Biochemist: The design is an 85-residue minibinder against an (S)-ureidoglycine aminohydrolase cupin domain-containing protein from Actinomycetes.

Target: MAFEILSGLDTRMPAAQPKPTSVDGQVESSVSIPGLRTGEVGLWECDEGTFTADRSTFAEVCYIIAGEAVIATDGASDDMAVSAGSLFVLPRGWRGTWTIREPVRKAFVLISDESPA

Starting binder: HPLTPREQALQEYRRELKARFDTFEALVRELINEHYERAMAAARRSRKYRNNEERVEELRREQLEALEENDEKIREVYEAILAAQ

A model of the two together, with the target as the first chain:
């Protein structure tokens, strides 16, 4: 029900699927919160390992519910360490790599719409 | 004057974007509250602390700070996206 998805720690996730960009055979799962236009707010989880990610056409705001990871931005010299309680943005145009050190659960919002011309 | 088609589309876009951020903010608040409720319950049962009420009050202060910090950051991100449009 709606309360279960708002209780992110206890929300039952769908069956995990292979993460396509993983180099470690990671699996991922996601669910979108109903009542919005389309899948723009949701929960995601992924196990330990390294995968590449692409936000070339959309931005993502992330809140880490549980776990630990290091995020490397392509072309940048500094990595960003994230853990439970971290709130951060992957801006439109971002590309990079996640290395998950403890299985991650994350809440997110995607911003793929452009303002009307 | 009535809104032009472009102005109507912009108003709808802003309304939808705000709804996404309101939902996200509510979700983040629930996660923070749930975390601290569990931590405070555990602190009340713990034999680790000389005064469990002091630990619970410390956790409540941390909770309020986390709520405020995250609300502020979410609002800043939302406003930055609007300003970039």
């Amino acid at each position: 029900m709606a309360f279960e998805i708002l209780s992110g720690l206890d929300t039952r996730m769908p069956a995990a699927q292979p993460k396509p960009t993983s180099v470690d055979g990671q699996v991922e799962s996601s669910v979108s919160i109903p009542g919005l236009r389309t899948g723009e707010v949701g929960l995601w989880e992924c196990d330990e390992g390294t995968f590449t990610a692409d936000r070339s056409t959309f931005a993502e705001v992330c809140y880490i519910i549980a776990g630990e990871a290091v995020i490397a931005t392509d072309g940048a010299s500094d990595d960003m360490a994230v853990s439970a309680g971290s709130l951060f943005v992957l801006p439109r145009g971002w590309r990079g790599t996640w290395t998950i050190r403890e299985p991650v659960r994350k809440a997110f919002v995607l911003i793929s719409d452009e303002s009307p011309a | 004057h009535p809104l032009t088609p472009r102005e109507q589309a912009l108003q709808e876009y802003r309304r939808e974007l705000k709804a996404r951020f309101d939902t996200f903010e509510a979700l983040v608040r629930e996660l923070i509250n749930e975390h601290y409720e569990r931590a405070m319950a555990a602190a009340r049962r713990s034999r680790k602390y000389r005064n469990n009420e002091e630990r619970v009050e410390e956790l409540r202060r941390e909770q309020l700070e986390a709520l405020e910090e995250n609300d502020e950051k979410i609002r800043e991100v939302y406003e930055a996206i609007l300003a970039a449009q």

How does it sit?

Structural biologist: Every structure and binding effect here comes from prediction, not laboratory measurement. The binder's first helix lies across the target's strands, with Phe21, Phe24 and Leu27 against a hydrophobic patch that includes target Val61, Tyr63, Ala107 and Ile111. Its second helix touches target Leu87 and Val89.

Biochemist: Binder His35 grazes target Leu9. Is His35 to Arg likely to strengthen binding?

Structural biologist: Yes, the prediction improves, and this mutant becomes the parent sequence. Arg35 lightly reaches target Tyr63, Ala84 and Gly85 as well, while binder Arg20 and Glu34 gain hydrogen bonds to the target backbone. The longer side chain may help seat the helix.

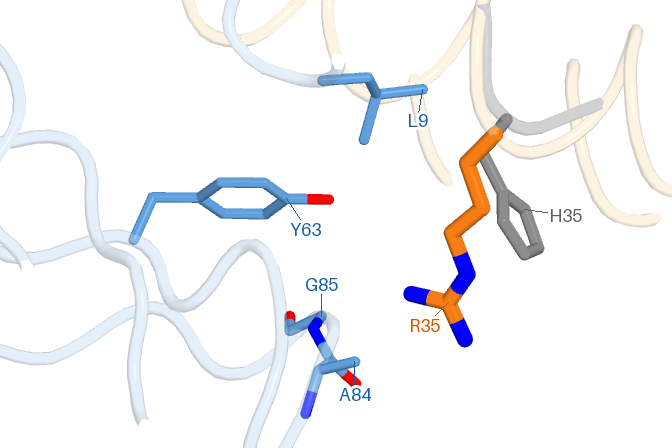
His35 to Arg near target Leu9, Tyr63, Ala84 and Gly85, with the old side chain gray, the new one orange and target residues blue. Dashes in these pictures mark polar contacts in a single prediction; only those that persist from model to model count as bonds in the text.

Biochemist: Binder Lys73 rests on target Leu87. How does Lys73 to Phe rank against the parent sequence?

Structural biologist: Far below it in predicted binding, with no reliable placement on the target. A rigid ring may not fit where flexible lysine does, though the contacts don't establish that.

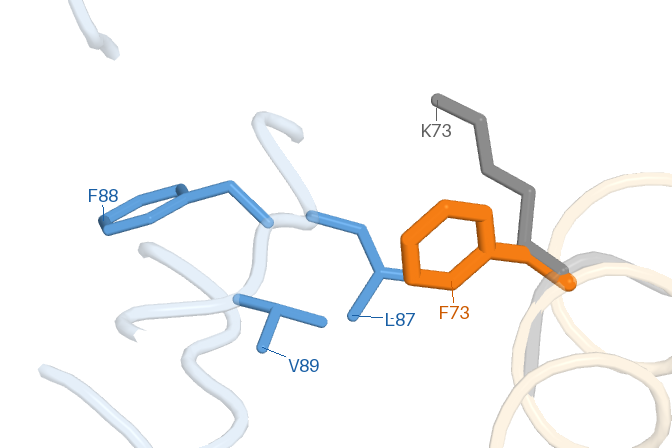
Lys73 to Phe beside target Leu87, Phe88 and Val89.

Biochemist: Briefly, what about Phe24 to Met, Glu30 to Asp and Arg38 to Tyr together? Phe24 sits on target Val61, Ala107 and Val109, Glu30 brushes target Leu6, and Arg38 forms a salt bridge with target Asp10.

Structural biologist: They greatly impair predicted binding, and no convincing complex emerges. Losing the central ring or the salt bridge could each be costly.

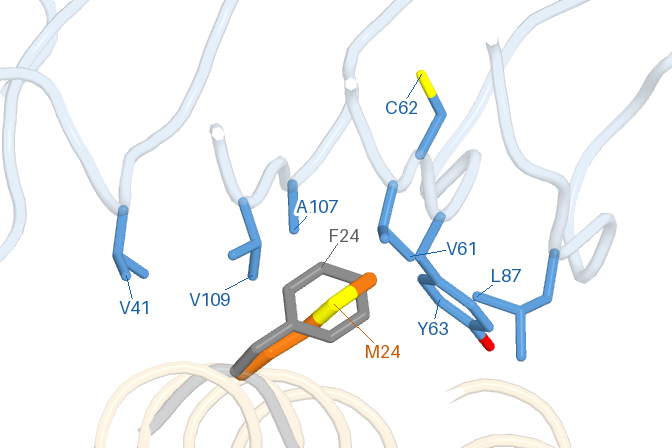
Phe24 to Met among target Val61, Tyr63, Ala107 and Val109.

Biochemist: Is Phe21 to Gly with Glu30 to Val a gain-of-binding mutant? Phe21 covers target Val61 and Ile111, while Glu30 skims target Ile5, Leu6 and Ser7.

Structural biologist: No, it is expected to lose heavily, and its position becomes uncertain. Glycine removes a hydrophobic contact and tends to destabilize helices, although valine, also a poor helix former, may contribute.

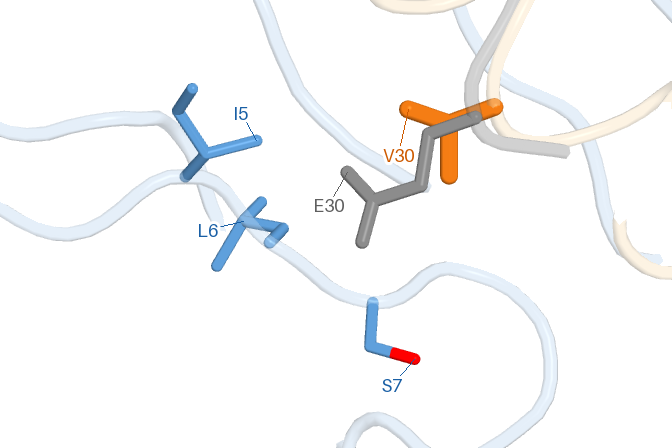
Glu30 to Val, overlaid on the parent's pose, near target Ile5, Leu6 and Ser7.

Biochemist: Leu27 contacts target Leu6 and Ala107, and Gln85 lies against target Ser115. Is Leu27 to Asp with Gln85 to Leu stronger, weaker or unchanged?

Structural biologist: Much weaker in the prediction, with no dependable pose. I suspect the cost of burying a carboxylate against nonpolar residues, but the mutations aren't separated.

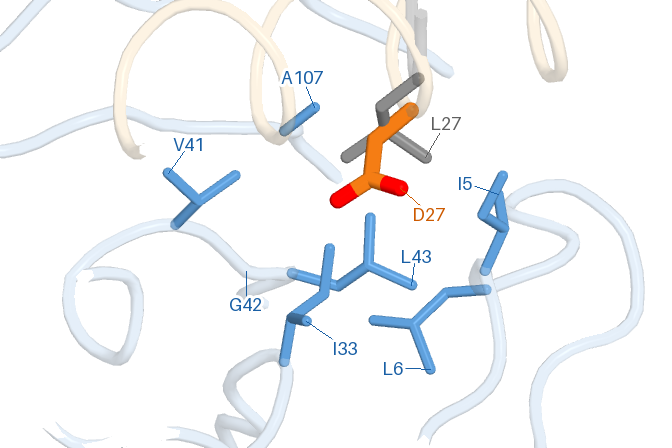
Leu27 to Asp, overlaid on the parent's pose, near target Leu6, Leu43 and Ala107.

Biochemist: Are Glu16 to Tyr, Arg35 to Phe and Gln85 to Thr likely to strengthen binding? Glu16 grazes target Arg37 and Asp113, Arg35 skims target Tyr63 and its surroundings, and Gln85 meets target Ser115.

Structural biologist: No, they probably weaken it greatly, and the binder finds no clear position. Such light original contacts don't explain so large a loss.

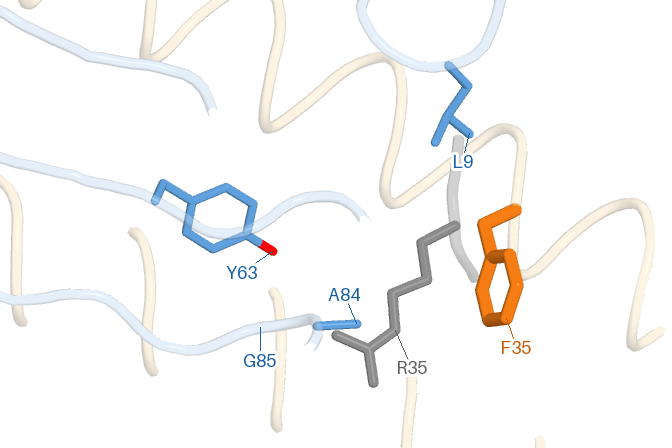
Arg35 to Phe, overlaid on the parent's pose, near target Leu9, Tyr63, Ala84 and Gly85.

Biochemist: Leu31 nestles against target Gly8, Tyr63 and Ile65. Where does Leu31 to Trp rank?

Structural biologist: Below the parent sequence in modelled binding. Trp31 keeps target Ile65 and reaches target Arg105, but leaves the other partners. Binder Arg20 and Glu34 lose their backbone hydrogen bonds, suggesting that the bulky ring displaces the helix.

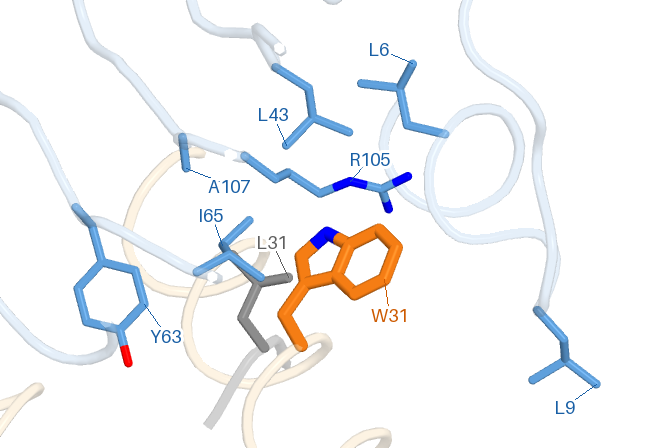
Leu31 to Trp near target Tyr63, Ile65 and Arg105.

Biochemist: Briefly, Arg20 to Phe with Lys73 to Phe? Arg20 pairs with target Glu40 and Asp113 and bonds to target Leu110's backbone, while Lys73 touches target Leu87.

Structural biologist: Predicted binding is badly impaired, with no trustworthy pose. Lys73 to Phe does that alone, so we learn little about position 20.

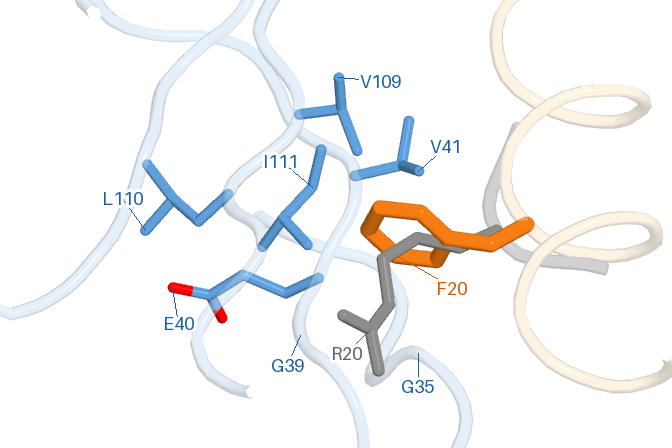
Arg20 to Phe near target Glu40, Val109 and Leu110.

Biochemist: Arg35 lightly touches target Leu9, Tyr63, Ala84 and Gly85. Should Arg35 to Tyr count as a gain?

Structural biologist: No, it is predicted to lose binding. Tyr35 only grazes target Leu9, much as histidine does. Arginine's flexible reach seems to suit this edge better than a ring.

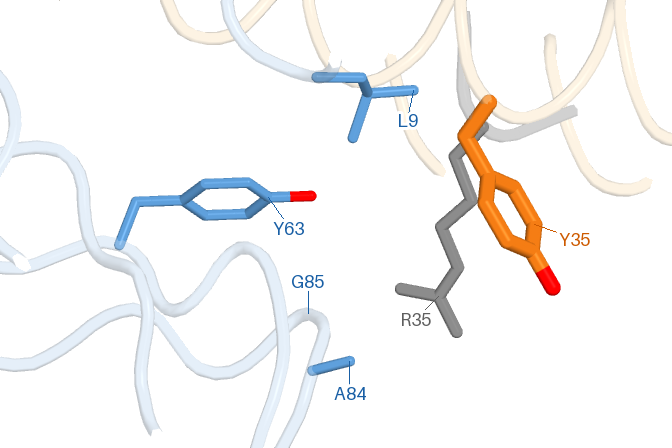
Arg35 to Tyr near target Leu9, Tyr63, Ala84 and Gly85.

Biochemist: Sort Arg20 to Glu, Arg35 to Asn and Asn70 to His: stronger, weaker or unchanged? Arg20 bridges to target Glu40 and Asp113, and the other two brush target Tyr63.

Structural biologist: Weaker, by prediction. Glu20 hydrogen-bonds to target Thr38 and Gly39 but loses the salt bridges. Asn35 just reaches target Ile65, and His70 leans on target Tyr63. Acid near acid, or the shorter reach at 35, could be responsible.

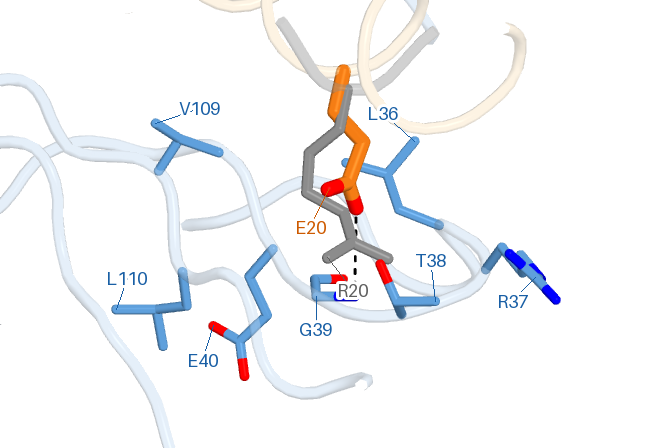
Arg20 to Glu near target Thr38, Gly39, Glu40 and Val109.

Biochemist: Ala26 has no stable target contact, and Ile81 lies on target Ile111. Are Ala26 to Arg and Ile81 to Thr likely to strengthen binding?

Structural biologist: Yes, the predicted gain is large, and both enter the parent sequence. The contacts don't explain it: Arg26 has no steady partner in this model, Thr81 only grazes target Ile111, and binder Leu17 loses that same residue.

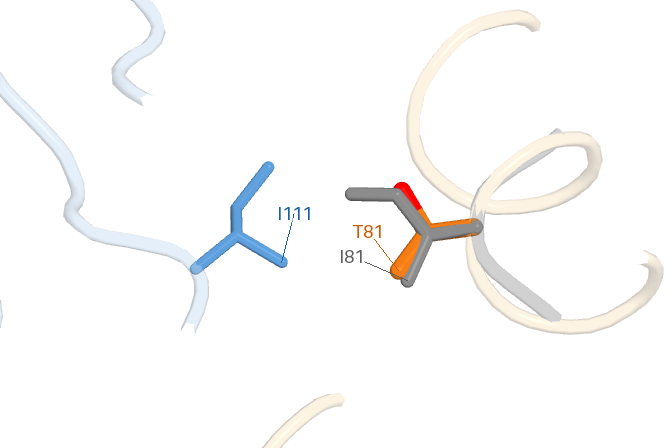
Ile81 to Thr beside target Ile111.

Biochemist: How do Arg20 to Met, Leu31 to Asp and Glu34 to Arg rank together? Arg20 pairs with target Glu40, Leu31 touches target Tyr63 and Ile65, and Glu34 bonds to the backbone of target Gly8 and Leu9.

Structural biologist: Above the parent sequence in predicted binding, so all three carry forward. Met20 lies along target Thr38 through Val41 and against Val109. Asp31 hydrogen-bonds to target Tyr63, and Arg34 takes over the target Asp10 salt bridge from binder Arg38. Binder Glu16 also gains bonds to target Arg37 and Thr38. Any of these could help.

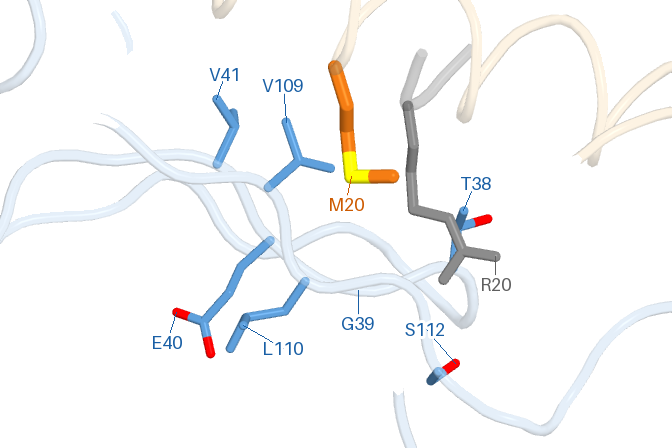
Arg20 to Met near target Thr38, Gly39, Glu40, Val41 and Val109.

Biochemist: Briefly, Glu30 to Arg, Arg35 to Glu and Asn70 to Asp? Glu30 now bonds to target Leu9's backbone, Arg35 skims target Tyr63 and Ala84, and Asn70 touches target Leu87.

Structural biologist: They sharply impair modelled binding. Arg30 pairs with target Asp10 but approaches target Arg105, Glu35 loses steady contact, and Asp70 only brushes target Tyr63. Repulsion and the loss of Arg35 may outweigh the new salt bridge.

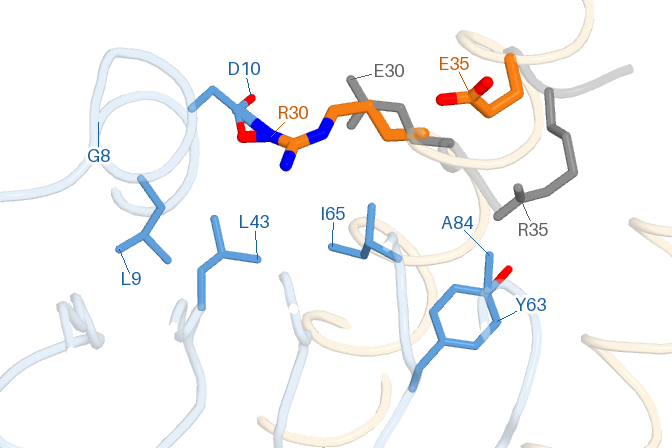
Glu30 to Arg and Arg35 to Glu near target Leu9, Asp10, Tyr63 and Ala84.

Biochemist: Do Tyr13 to Gly, Arg26 to Gln and Glu30 to Ala gain binding? Tyr13 contacts target Thr38 and Pro116. In the current parent, Arg26 and Glu30 bond to the backbone of target Ser7 and Leu9, respectively.

Structural biologist: No, predicted binding is about neutral, and the parent sequence stays. Both hydrogen bonds vanish, Gly13 hardly reaches target Thr38, and Ala30 still touches target Leu9. These outer contacts appear dispensable.

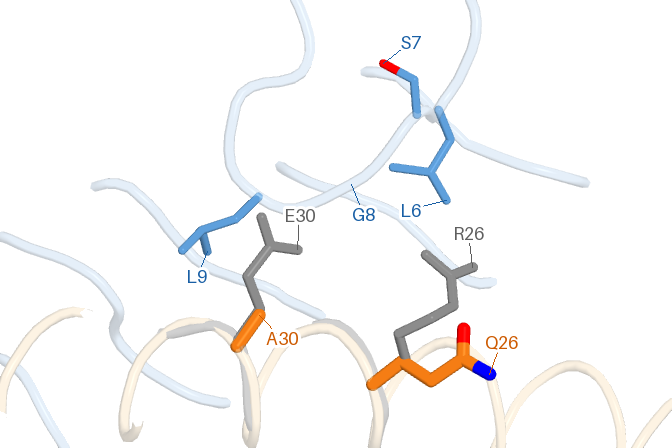
Glu30 to Ala and Arg26 to Gln along target Leu6, Ser7, Gly8 and Leu9.

Biochemist: Val77 touches target Val89. Which bin for Val77 to Gln: stronger, weaker or unchanged?

Structural biologist: Essentially unchanged in the prediction, so it isn't kept. Gln77 retains target Val89 and adds Val61. Its methylene groups can presumably stand in for valine.

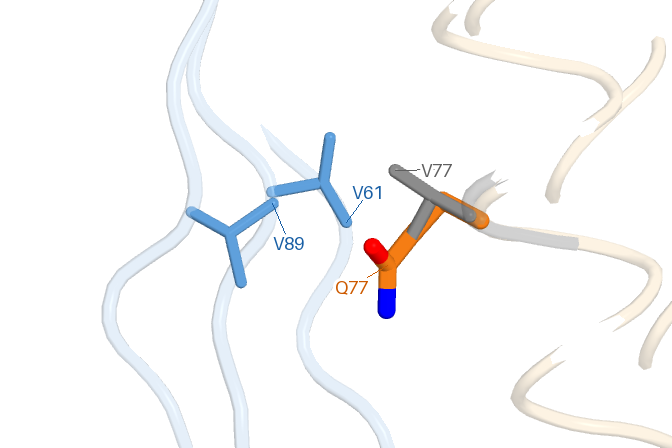
Val77 to Gln beside target Val61 and Val89.

Biochemist: Are Phe24 to Trp, Arg26 to Gln and Val28 to Phe likely to strengthen binding? Phe24 sits between target Val61, Tyr63 and Val109, Arg26 bonds to target Ser7, and Val28 touches target Tyr63.

Structural biologist: No, they probably weaken it considerably. Both rings keep similar contacts, but binder Ile74 and Val77 lose target Leu87 and Val89. Gln26 has no steady partner, yet it also occurs in a neutral mutant, so I suspect the added bulk lifts the second helix.

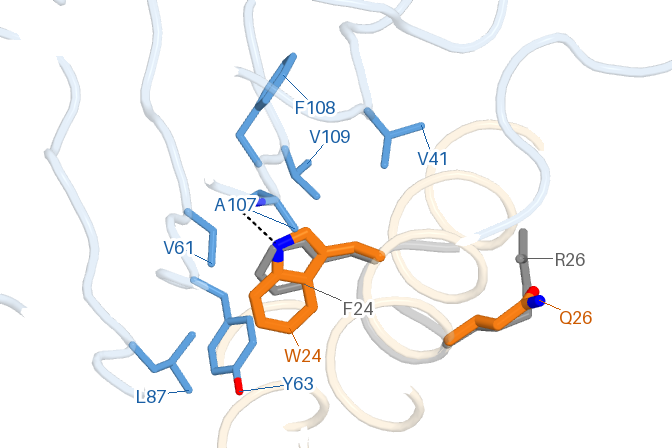
Phe24 to Trp and Arg26 to Gln, with target Val61, Tyr63, Leu87 and Val109.

Biochemist: Where do Ala9 to Gly, Glu16 to Arg and Asp31 to Ala rank? Ala9 touches target Pro116, Glu16 hydrogen-bonds to target Arg37 and Thr38, and Asp31 to target Tyr63.

Structural biologist: About level in predicted binding, so the parent sequence stands. Gly9 grazes target Pro116, Arg16 rests on target Thr38, and Ala31 on target Ile65. The lost hydrogen bonds seem inessential, though binder Arg35 gains one to target Ala84 that may compensate.

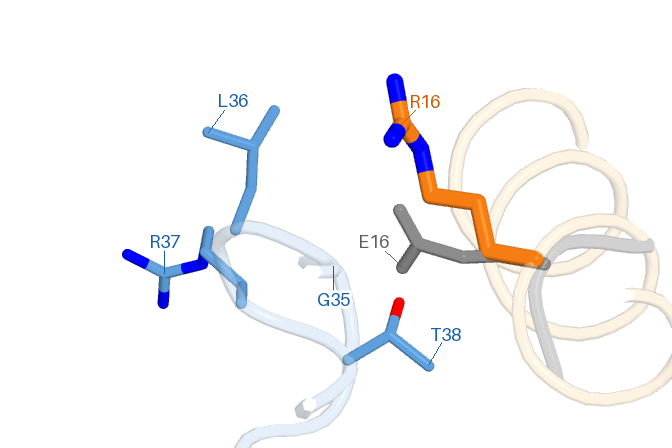
Glu16 to Arg near target Leu36, Arg37 and Thr38.

Biochemist: Briefly, Phe21 to Glu, Leu27 to Tyr and Asn70 to Lys? Phe21 covers target Val61, Val109 and Ile111, Leu27 meets target Leu9, Leu43 and Ala107, and Asn70 touches target Leu87.

Structural biologist: Predicted binding suffers severely, and none of the new side chains holds a steady contact. A charge at 21 and extra bulk at 27 plausibly disrupt the hydrophobic core of the interface.

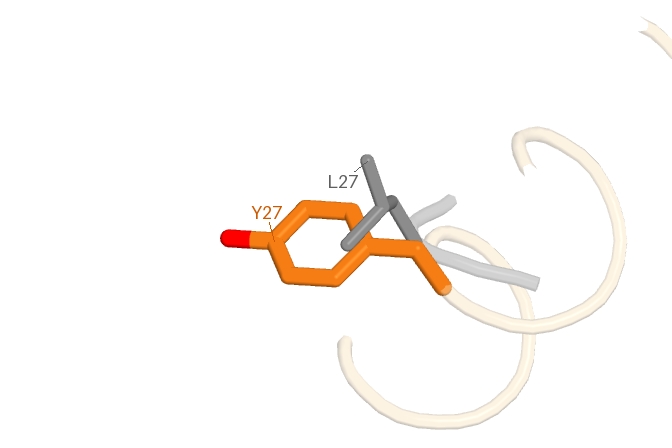
Leu27 to Tyr, with the parent overlaid on the mutant's pose and no target residue near enough to draw.

Biochemist: Leu17 lies against target Thr38. Is Leu17 to Ile a gain-of-binding mutant?

Structural biologist: No, it is expected to be neutral and isn't adopted. Ile17 lightly touches target Thr38 and Ile111, suggesting that exact shape matters little here.

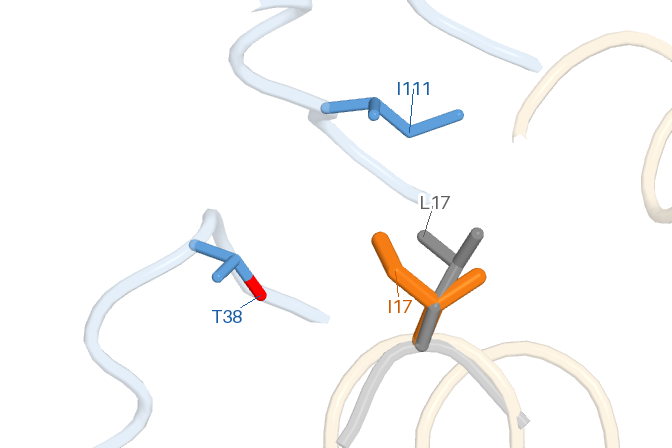
Leu17 to Ile near target Thr38 and Ile111.

Biochemist: Which design comes out best overall?

Structural biologist: The one combining Arg20 to Met, Ala26 to Arg, Leu31 to Asp, Glu34 to Arg, His35 to Arg and Ile81 to Thr. Its predicted binding is far better than the starting design's, and its interface is modelled with confidence.

Final binder: HPLTPREQALQEYRRELKAMFDTFERLVREDINRRYERAMAAARRSRKYRNNEERVEELRREQLEALEENDEKIREVYEATLAAQ

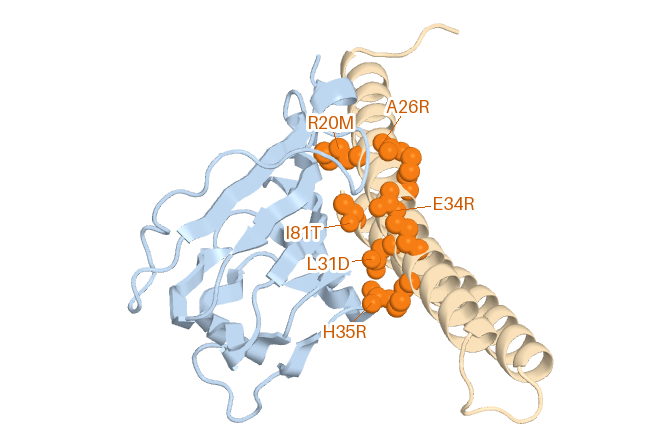
The final complex, with the target pale blue, the binder pale orange and side chains that differ from the start as orange spheres.

Biochemist: What does this target want from a binder?

Structural biologist: The predictions favor a hydrophobic core of binder Phe21, Phe24 and Leu27 over target Val61, Tyr63, Ala107 and Val109. Every mutant that changes them fares far worse, though always with other mutations present.

Around that core, they favor arginine at binder position 35, the only gain isolated by a single mutation, and a small or medium side chain at 31. Met20 along the target's strand and Arg34 facing target Asp10 belong to one favorable combination, and Arg26 with Thr81 to another, with individual credit unresolved. Binder positions 9, 13, 17 and 77 appear tolerant, and several peripheral hydrogen bonds look optional.

The predictions argue against tryptophan at 31, tyrosine at 35 and phenylalanine at 73 and, less certainly, against putting charge, glycine or extra bulk into the core.